Scientist: The starting design is a nanobody against a ketosteroid isomerase-like protein from Mycobacterium.

The target sequence is MTDSAPNNADRIRTLLQAVDNADNDTIATCTAKDVHFRFGNAPPTKTRSELLAAAGSFRGAIAALRHTILNMWDVDGDTVIATMDVYYRRLDGRELNLPCCNIFRVDNGLVVDYLIYMDVNPVTAA

The nanobody sequence is QVQLVESGGGSVQAGGSLRLSCAASGYTSIIVSMAWFRQAPGKGDERVAVIYIFFGLANYADSVKGRFTISQDNAKNTVYLQMNSLKPEDTALYYCASLTLLKNGEYYTNWGQGTQVTVSS

Predicted starting complex, target first:
Amino acid sequence: MTDSAPNNADRIRTLLQAVDNADNDTIATCTAKDVHFRFGNAPPTKTRSELLAAAGSFRGAIAALRHTILNMWDVDGDTVIATMDVYYRRLDGRELNLPCCNIFRVDNGLVVDYLIYMDVNPVTAA
Amino acid sequence: QVQLVESGGGSVQAGGSLRLSCAASGYTSIIVSMAWFRQAPGKGDERVAVIYIFFGLANYADSVKGRFTISQDNAKNTVYLQMNSLKPEDTALYYCASLTLLKNGEYYTNWGQGTQVTVSS
């Protein structure tokens, strides 16, 4: 059955690849207009436009970003939990691999919650 | 459109300090980053500092690292450049820029008029 609609795990893989590539069009097609986005201790956002601005703000501060998904659980039909190692290259040239957990909620094929749990301090420290 | 107004320039002796402000007004809810540039006579433009607004992440040119600090007050849509240990080579017109994300996913840059900083020996 190769033509079935993507399951939620496939939707999340598509979203994270788009984040890696700074592909705003694909991020927008994956997310609801009123998507709730939270990145660690940063204030949460309530709109897709704010999510895109936050992603652009973070992406401008680093040289490279790549998610490597380690585990993915699809629960209750609407929730995806993903653990990963995230590669960063800082603008000063230092490279980091940091553990990260994301929790997503998907409604009608669109991400409506996008929650990032990680210690981002090694990326942001002077 | 976003409008940027700089303030805080002036003259100081070497070793002194100044604090520049850049206030953004207009449709400012989707500003991605704000930056300080400088233009010294006989030199091209140099981006001395940038702050990425959502996370408060900052980057600096090597020439000012450790001496200049960029910071933000999002309630006032304002960024600051604290300039310490000023040297005569820091003499320049300092101006700010904002990078804004449009609804269609494109970015545009707004520029301020600038404020003069003069450092005497």
């Amino acid at each position: 059955m190769t033509d079935s609609a993507p399951n939620n795990a496939d939707r999340i893989r598509t979203l994270l690849q788009a984040v890696d590539n700074a592909d705003n069009d694909t991020i927008a097609t994956c997310t609801a207009k009123d998507v709730h986005f939270r990145f660690g201790n940063a204030p949460p956002t309530k709109t897709r436009s704010e999510l895109l601005a936050a992603a652009g703000s973070f992406r401008g501060a680093i040289a490279a970003l790549r998610h490597t998904i380690l585990n993915m659980w699809d629960v209750d039909g609407d929730t995806v939990i993903a653990t990963m190692d995230v590669y960063y290259r800082r603008l000063d040239g230092r490279e980091l691999n940091l553990p990260c957990c994301n929790i997503f909620r998907v409604d009608n094929g669109l991400v409506v919650d996008y929650l990032i749990y990680m210690d981002v301090n090694p990326v942001t420290a002077a | 459109q976003v409008q940027l107004v700089e303030s805080g320039g002036g003259s100081v002796q070497a070793g002194g300090s100044l604090r520049l402000s850049c206030a953004a007004s207009g449709y400012t809810s989707i500003i991605v980053s704000m930056a300080w540039f400088r233009q010294a006579p006989g030199k091209g433009d140099e981006r001395v500092a940038v702050i990425y607004i959502f996370f408060g992440l900052a980057n600096y040119a090597d020439s000012v690292k450790g001496r200049f600090t960029i910071s933000q007050d999002n309630a006032k849509n304002t960024v600051y450049l604290q300039m310490n240990s000023l040297k005569p080579e820091d003499t320049a017109l300092y101006y700010c820029a904002s990078l804004t994300l449009l609804k269609n996913g494109e970015y545009y840059t707004n520029w301020g008029q600038g404020t003069q900083v003069t450092v005497s020996s």

How does it sit?

Colleague: Mostly on CDR2, numbering sequentially along each chain. Binder V32 in CDR1 and I53 and F54 in CDR2 make backbone hydrogen bonds with S57, on a target helix. Binder Y52 lies along that helix and hydrogen-bonds to the backbone of target G60, while F54 and F55 meet a hydrophobic patch including target F37, F39, A42 and F58. Binder L57 rests on target A61 and T124. In CDR3, L101 touches target L52 and A53, and Y107 hydrogen-bonds to target N24.

All structures here, and all verdicts on whether binding rises, falls or holds, are computed rather than measured. Each step is compared with the parent, the best design so far.

Scientist: What does F55L do?

Colleague: It is predicted to improve binding greatly. This CDR2 side chain leaves target F39 and A42, keeps F58, and reaches V120 and T124. Binder F54 picks up target F39 and binder S29 meets target E50, though Y107 loses its hydrogen bond. The smaller leucine may let the loop settle differently into the patch. This becomes the parent.

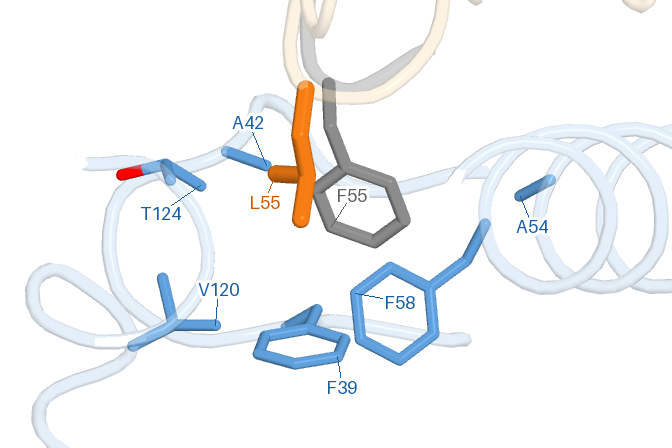
F55L near target F39, F58, V120 and T124, with the old side chain gray, the new one orange and target residues blue. Each close-up shows one of several predicted models, with close polar atoms joined by dashes; a bond that most other predictions lack is treated as absent in the text.

Scientist: And Y52R+I53Y?

Colleague: That is strongly disfavored by the calculation. No reliable pose emerges, so there are no new contacts to read. The edits remove the tyrosine lying on target S57, G60 and A61 and enlarge its neighbor, and either could be responsible.

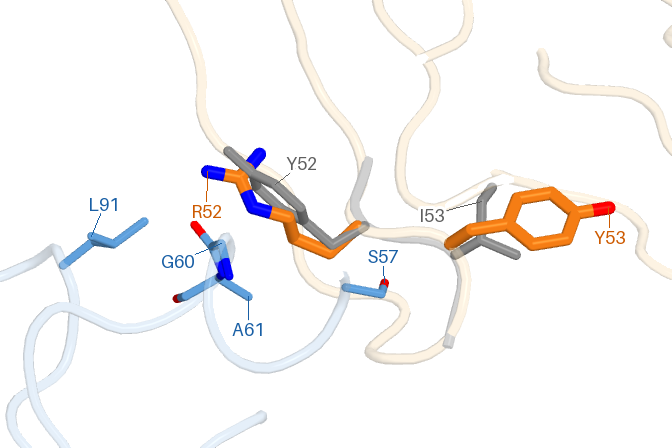
Y52R+I53Y laid onto the parent's pose, near target S57, G60 and A61.

Scientist: How about I30L+K103P?

Colleague: The pair is computed to be favorable and is carried forward. In CDR1, isoleucine touches target S49, whereas leucine, branching farther from the backbone, also reaches E50. Binder position 103 has no lasting contact either way. Proline might stiffen CDR3, so the credit cannot be divided.

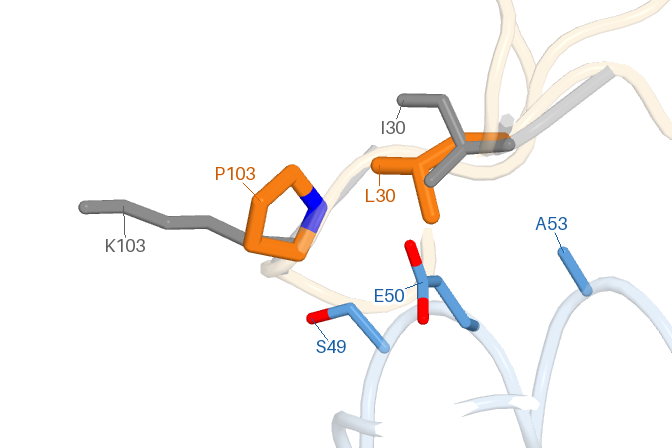
I30L+K103P, with target S49, E50 and A53.

Scientist: What comes of L57Y?

Colleague: It is predicted to impair binding. Tyrosine keeps target A61 and T124 and adds L91, and binder L55 touches target V120. However, binder Y52 loses its hydrogen bond to target G60. The larger ring may disturb that neighbor, costing more than the extra packing returns.

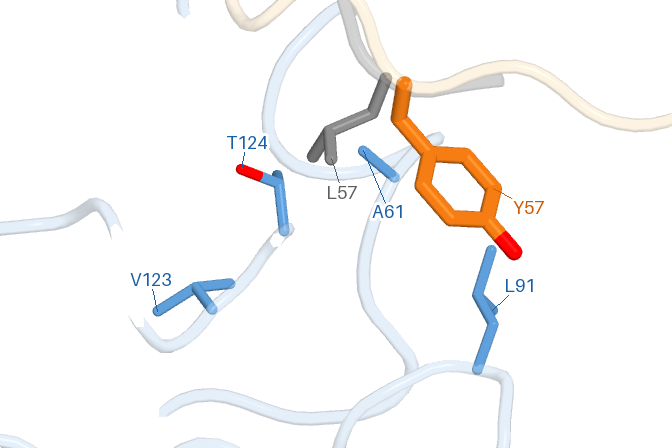
L57Y beside target A61, L91 and T124.

Scientist: And Y52W+F54W?

Colleague: The calculation disfavors it. Binder W54 keeps the phenylalanine's contacts and adds target F58. W52 covers the same stretch of helix as tyrosine but lacks the hydrogen bond to target G60. That loss is a plausible cause, though the extra bulk at either position could matter.

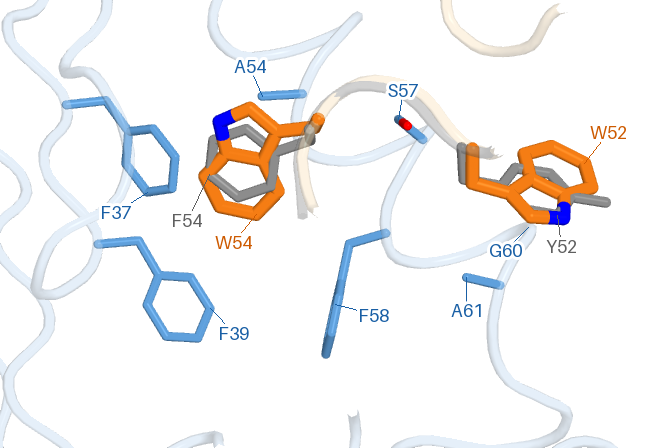
Y52W+F54W among target F37, F39, S57, F58 and G60.

Scientist: What about Y52N+N59K?

Colleague: It is computed to be very unfavorable, and the model cannot place the nanobody with confidence. In the parent, binder N59 only grazes target L91, while Y52 both packs and hydrogen-bonds. I suspect the missing ring, but the new lysine's effect is not separated from it.

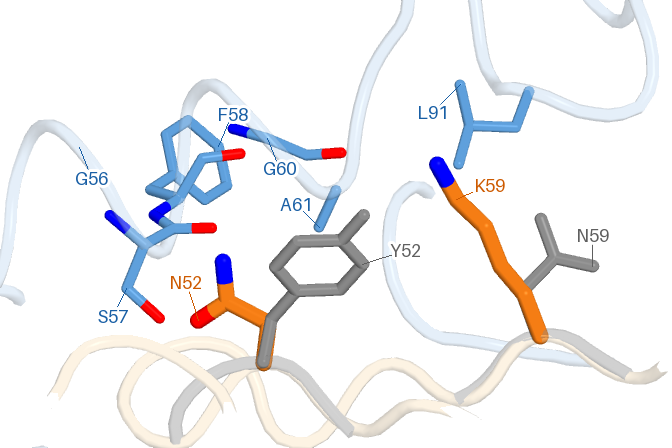
Y52N+N59K laid onto the parent's pose, near target S57, G60, A61 and L91.

Scientist: How does L30I+L55M fare?

Colleague: Binding is predicted to be greatly impaired. Returning to isoleucine gives up target E50. Methionine trades target F58 and T124 for F39, A42 and V120, so hydrophobic character alone may not suffice at binder position 55. Both changes could contribute.

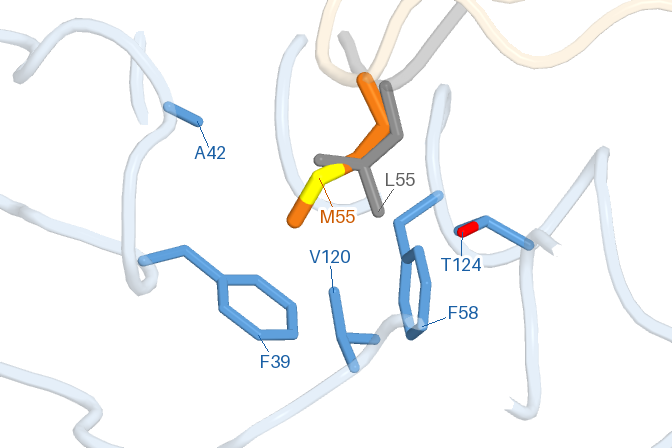
L55M among target F39, A42, F58, V120 and T124.

Scientist: And V32L+F54I?

Colleague: The calculation strongly disfavors it and finds no dependable pose. Both parent residues make backbone hydrogen bonds with target S57. A longer side chain at 32 might crowd the helix, while isoleucine at 54 offers no ring to target F37 and F39.

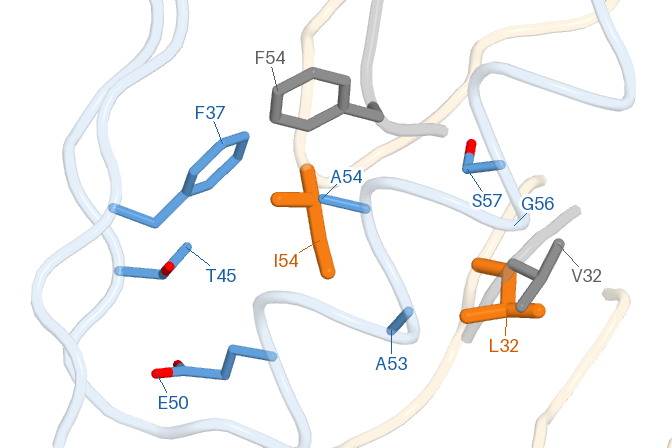
V32L+F54I near target F37, A53, A54 and S57.

Scientist: What happens with Y52F+F54L?

Colleague: That is computed to be highly unfavorable. Binder F52 keeps the packing but has no hydroxyl, and the bond to target G60 disappears. L54 retains its bond with target S57 and gains F58, but loses F37 and A42. Even conservative swaps can remove specific interactions, though the cost of each is unknown.

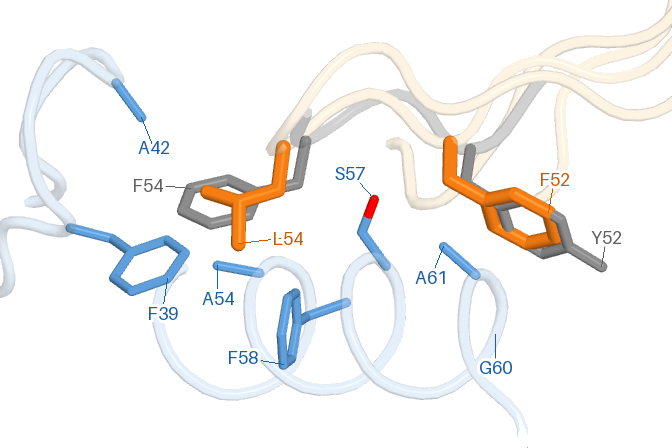
Y52F+F54L with target F39, A42, S57, F58 and G60.

Scientist: And Y52K+F54I?

Colleague: It is predicted to impair binding severely, with no trustworthy pose. Both aromatic rings go at once, and a flexible, charged lysine seems a poor substitute against the small, uncharged target residues S57, G60 and A61.

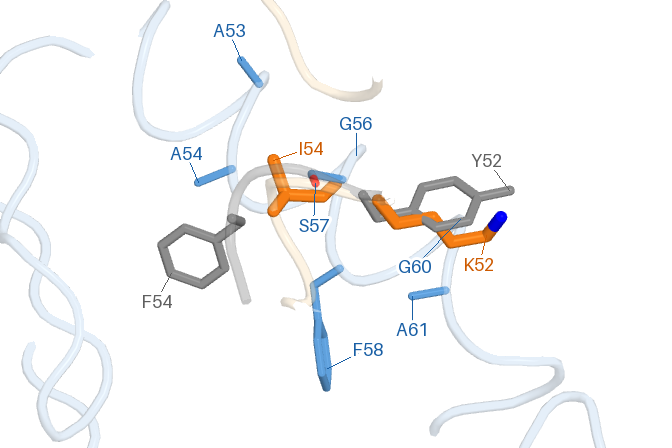
Y52K+F54I laid onto the parent's pose, near target A54, S57, G60 and A61.

Scientist: What does G105L do?

Colleague: It is favored by the calculation and becomes the parent. Glycine at this CDR3 position makes no stable contact, whereas leucine packs against target N24 and D25. Those are polar residues, but their carbon atoms still offer packing surface, and the gain probably comes from extending the interface there.

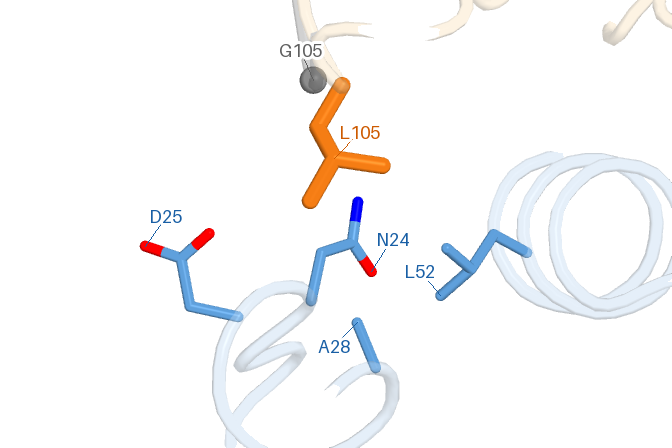
G105L beside target N24, D25, A28 and L52.

Scientist: How about V32F?

Colleague: This edit is computed to be very unfavorable, and the pose becomes uncertain. Valine sits against target A53 and S57, close enough for a backbone hydrogen bond. There is probably no room for a ring, which would also fit the earlier result involving V32L.

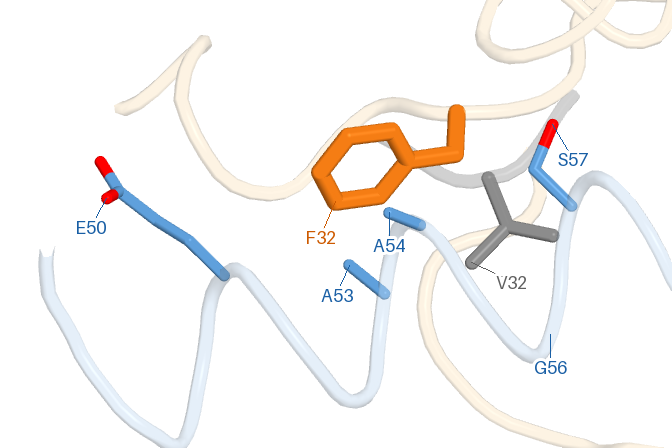
V32F laid onto the parent's pose, near target A53, G56 and S57.

Scientist: And L57T?

Colleague: It is predicted to leave binding about unchanged, so the parent stays. Threonine holds target A61 but loses T124, while binder V32 gains target G56. This position appears to accept a smaller, more polar residue.

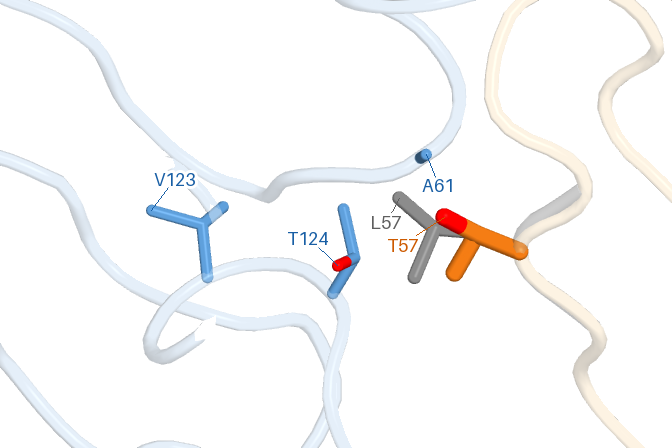
L57T beside target A61, V123 and T124.

Scientist: What about V32L+Y52G?

Colleague: The calculation disfavors it heavily and settles on no convincing pose. Glycine removes the whole side chain that lies on target S57, G60 and A61, and leucine again enlarges binder position 32. Either might dislodge the nanobody from the helix.

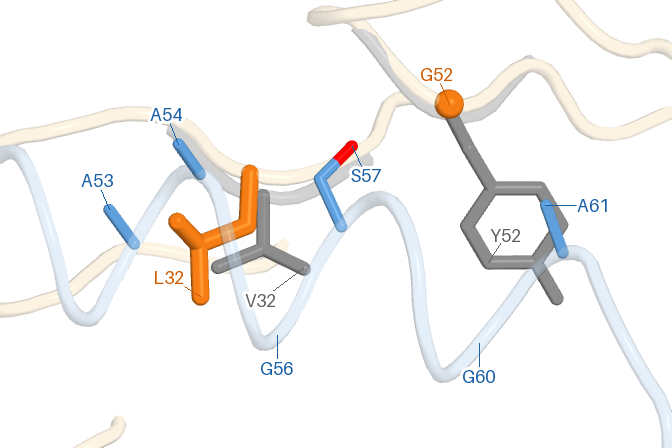
V32L+Y52G laid onto the parent's pose, near target A53, S57, G60 and A61.

Scientist: And L55F+L57I?

Colleague: Together they are predicted to improve binding, and both are kept. Phenylalanine holds target F58 and T124 and adds F39 and V120, while isoleucine touches A61 and T124 as leucine does.

Position 55 thus returns to its starting residue, but the ring now reaches target V120 and T124, which it misses in the starting design. Its value may depend on its surroundings, including I57, although this step does not isolate either edit.

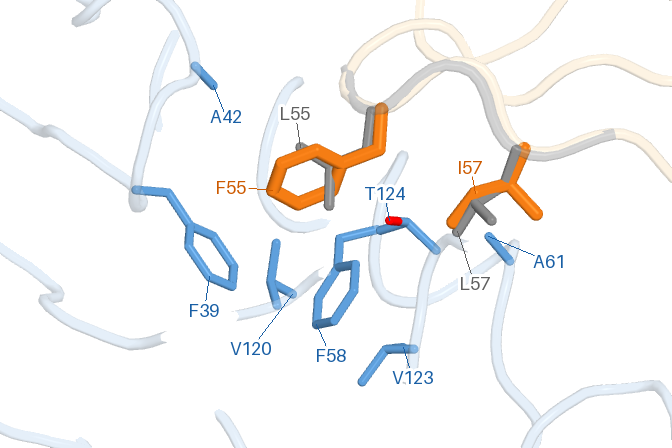
L55F+L57I among target F39, F58, A61, V120 and T124.

Scientist: What comes of I53G+L101Y?

Colleague: It is computed to be strongly unfavorable. Binder G53 loses the backbone hydrogen bond and only brushes target S57, perhaps because glycine loosens the loop. Y101 leaves target L52 and A53 for G56, and binder L105 loses target N24. Both CDR2 and CDR3 give up contacts.

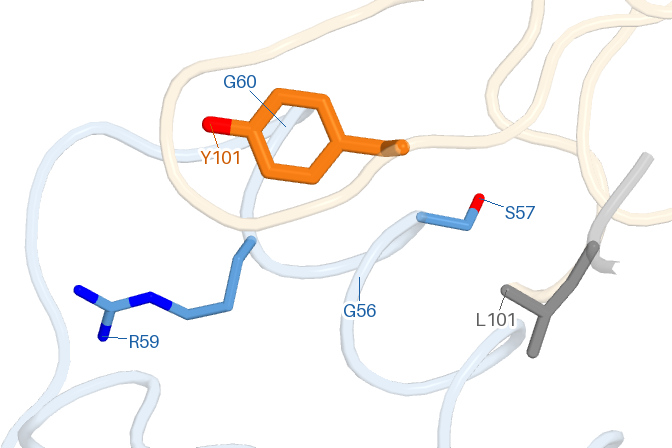
L101Y near target G56, S57, R59 and G60, with the parent laid onto the new pose.

Scientist: And F54D+I57V?

Colleague: That is disfavored by the calculation. Aspartate keeps target A54 and the backbone bond with S57 but loses F37, F39 and A42, as one might expect of a short, charged group at a hydrophobic patch. Valine preserves isoleucine's contacts, which points toward position 54 without proving it. Binder V32 gains target G56 and F55 gains A42, perhaps softening the loss.

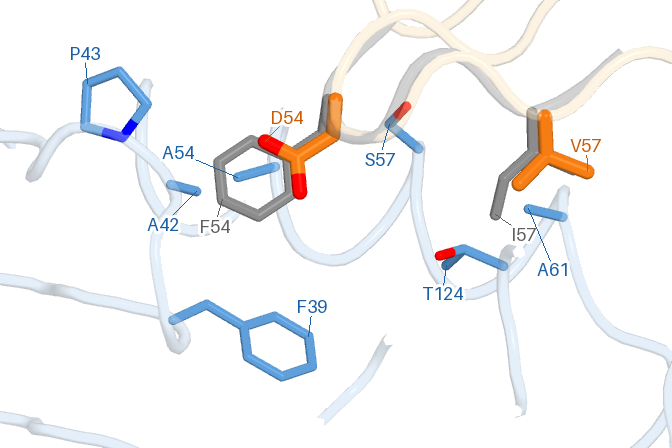
F54D+I57V with target F39, A42, A54, A61 and T124.

Scientist: How does F55S+Y107F fare?

Colleague: It is predicted to impair binding sharply, leaving no credible pose. Serine is too small and polar to replace the ring's packing on target F39, F58, V120 and T124. Binder Y107 only skims target N24 and G56 in the parent, so F55S is the likelier cause, though it is not tested alone.

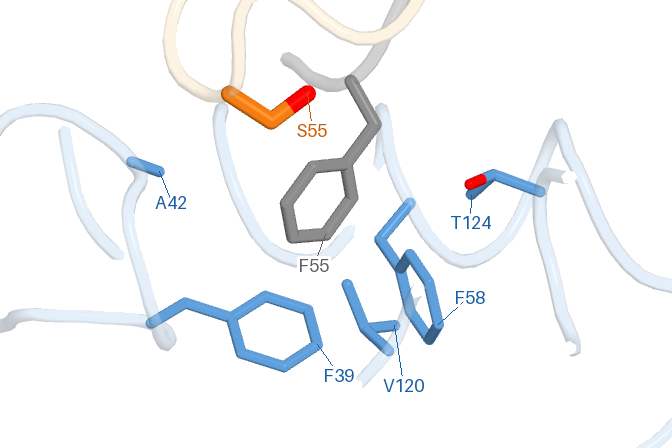
F55S near target F39, F58, V120 and T124.

Scientist: Which design is best overall?

Colleague: The one differing from the start by I30L+L57I+K103P+G105L, with F55 restored. It is predicted to bind far better than the starting design, and its modelled interface is confident.

Its sequence is QVQLVESGGGSVQAGGSLRLSCAASGYTSLIVSMAWFRQAPGKGDERVAVIYIFFGIANYADSVKGRFTISQDNAKNTVYLQMNSLKPEDTALYYCASLTLLPNLEYYTNWGQGTQVTVSS

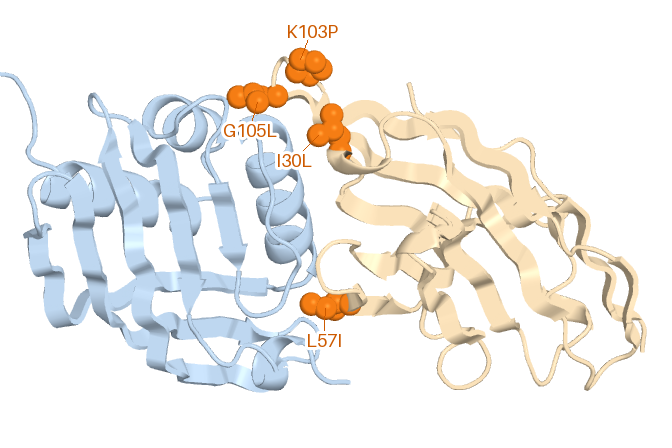
The whole final complex, with the target pale blue, the binder pale orange and side chains that differ from the start as orange spheres.

Scientist: So what does this target want from a binder?

Colleague: The predictions favor a close fit to the helix around target S57, with backbone hydrogen bonds from binder V32, I53 and F54. They favor a compact valine at 32 and a tyrosine at 52 that both packs and bonds to target G60. The neighboring hydrophobic patch suits phenylalanine at binder 54, and phenylalanine or leucine at 55, depending on context.

Around that core, the favored design has leucines at binder 30, 101 and 105, covering target S49 and E50, L52 and A53, and N24 and D25 respectively. Binder 57 accepts leucine, isoleucine or threonine against target A61.

The predictions argue against bulk at binder 32 or 57. With less certainty, since these edits come in pairs, they also argue against replacing Y52 or F54, putting glycine at 53 or tyrosine at 101, and placing small polar or charged side chains against the hydrophobic patch.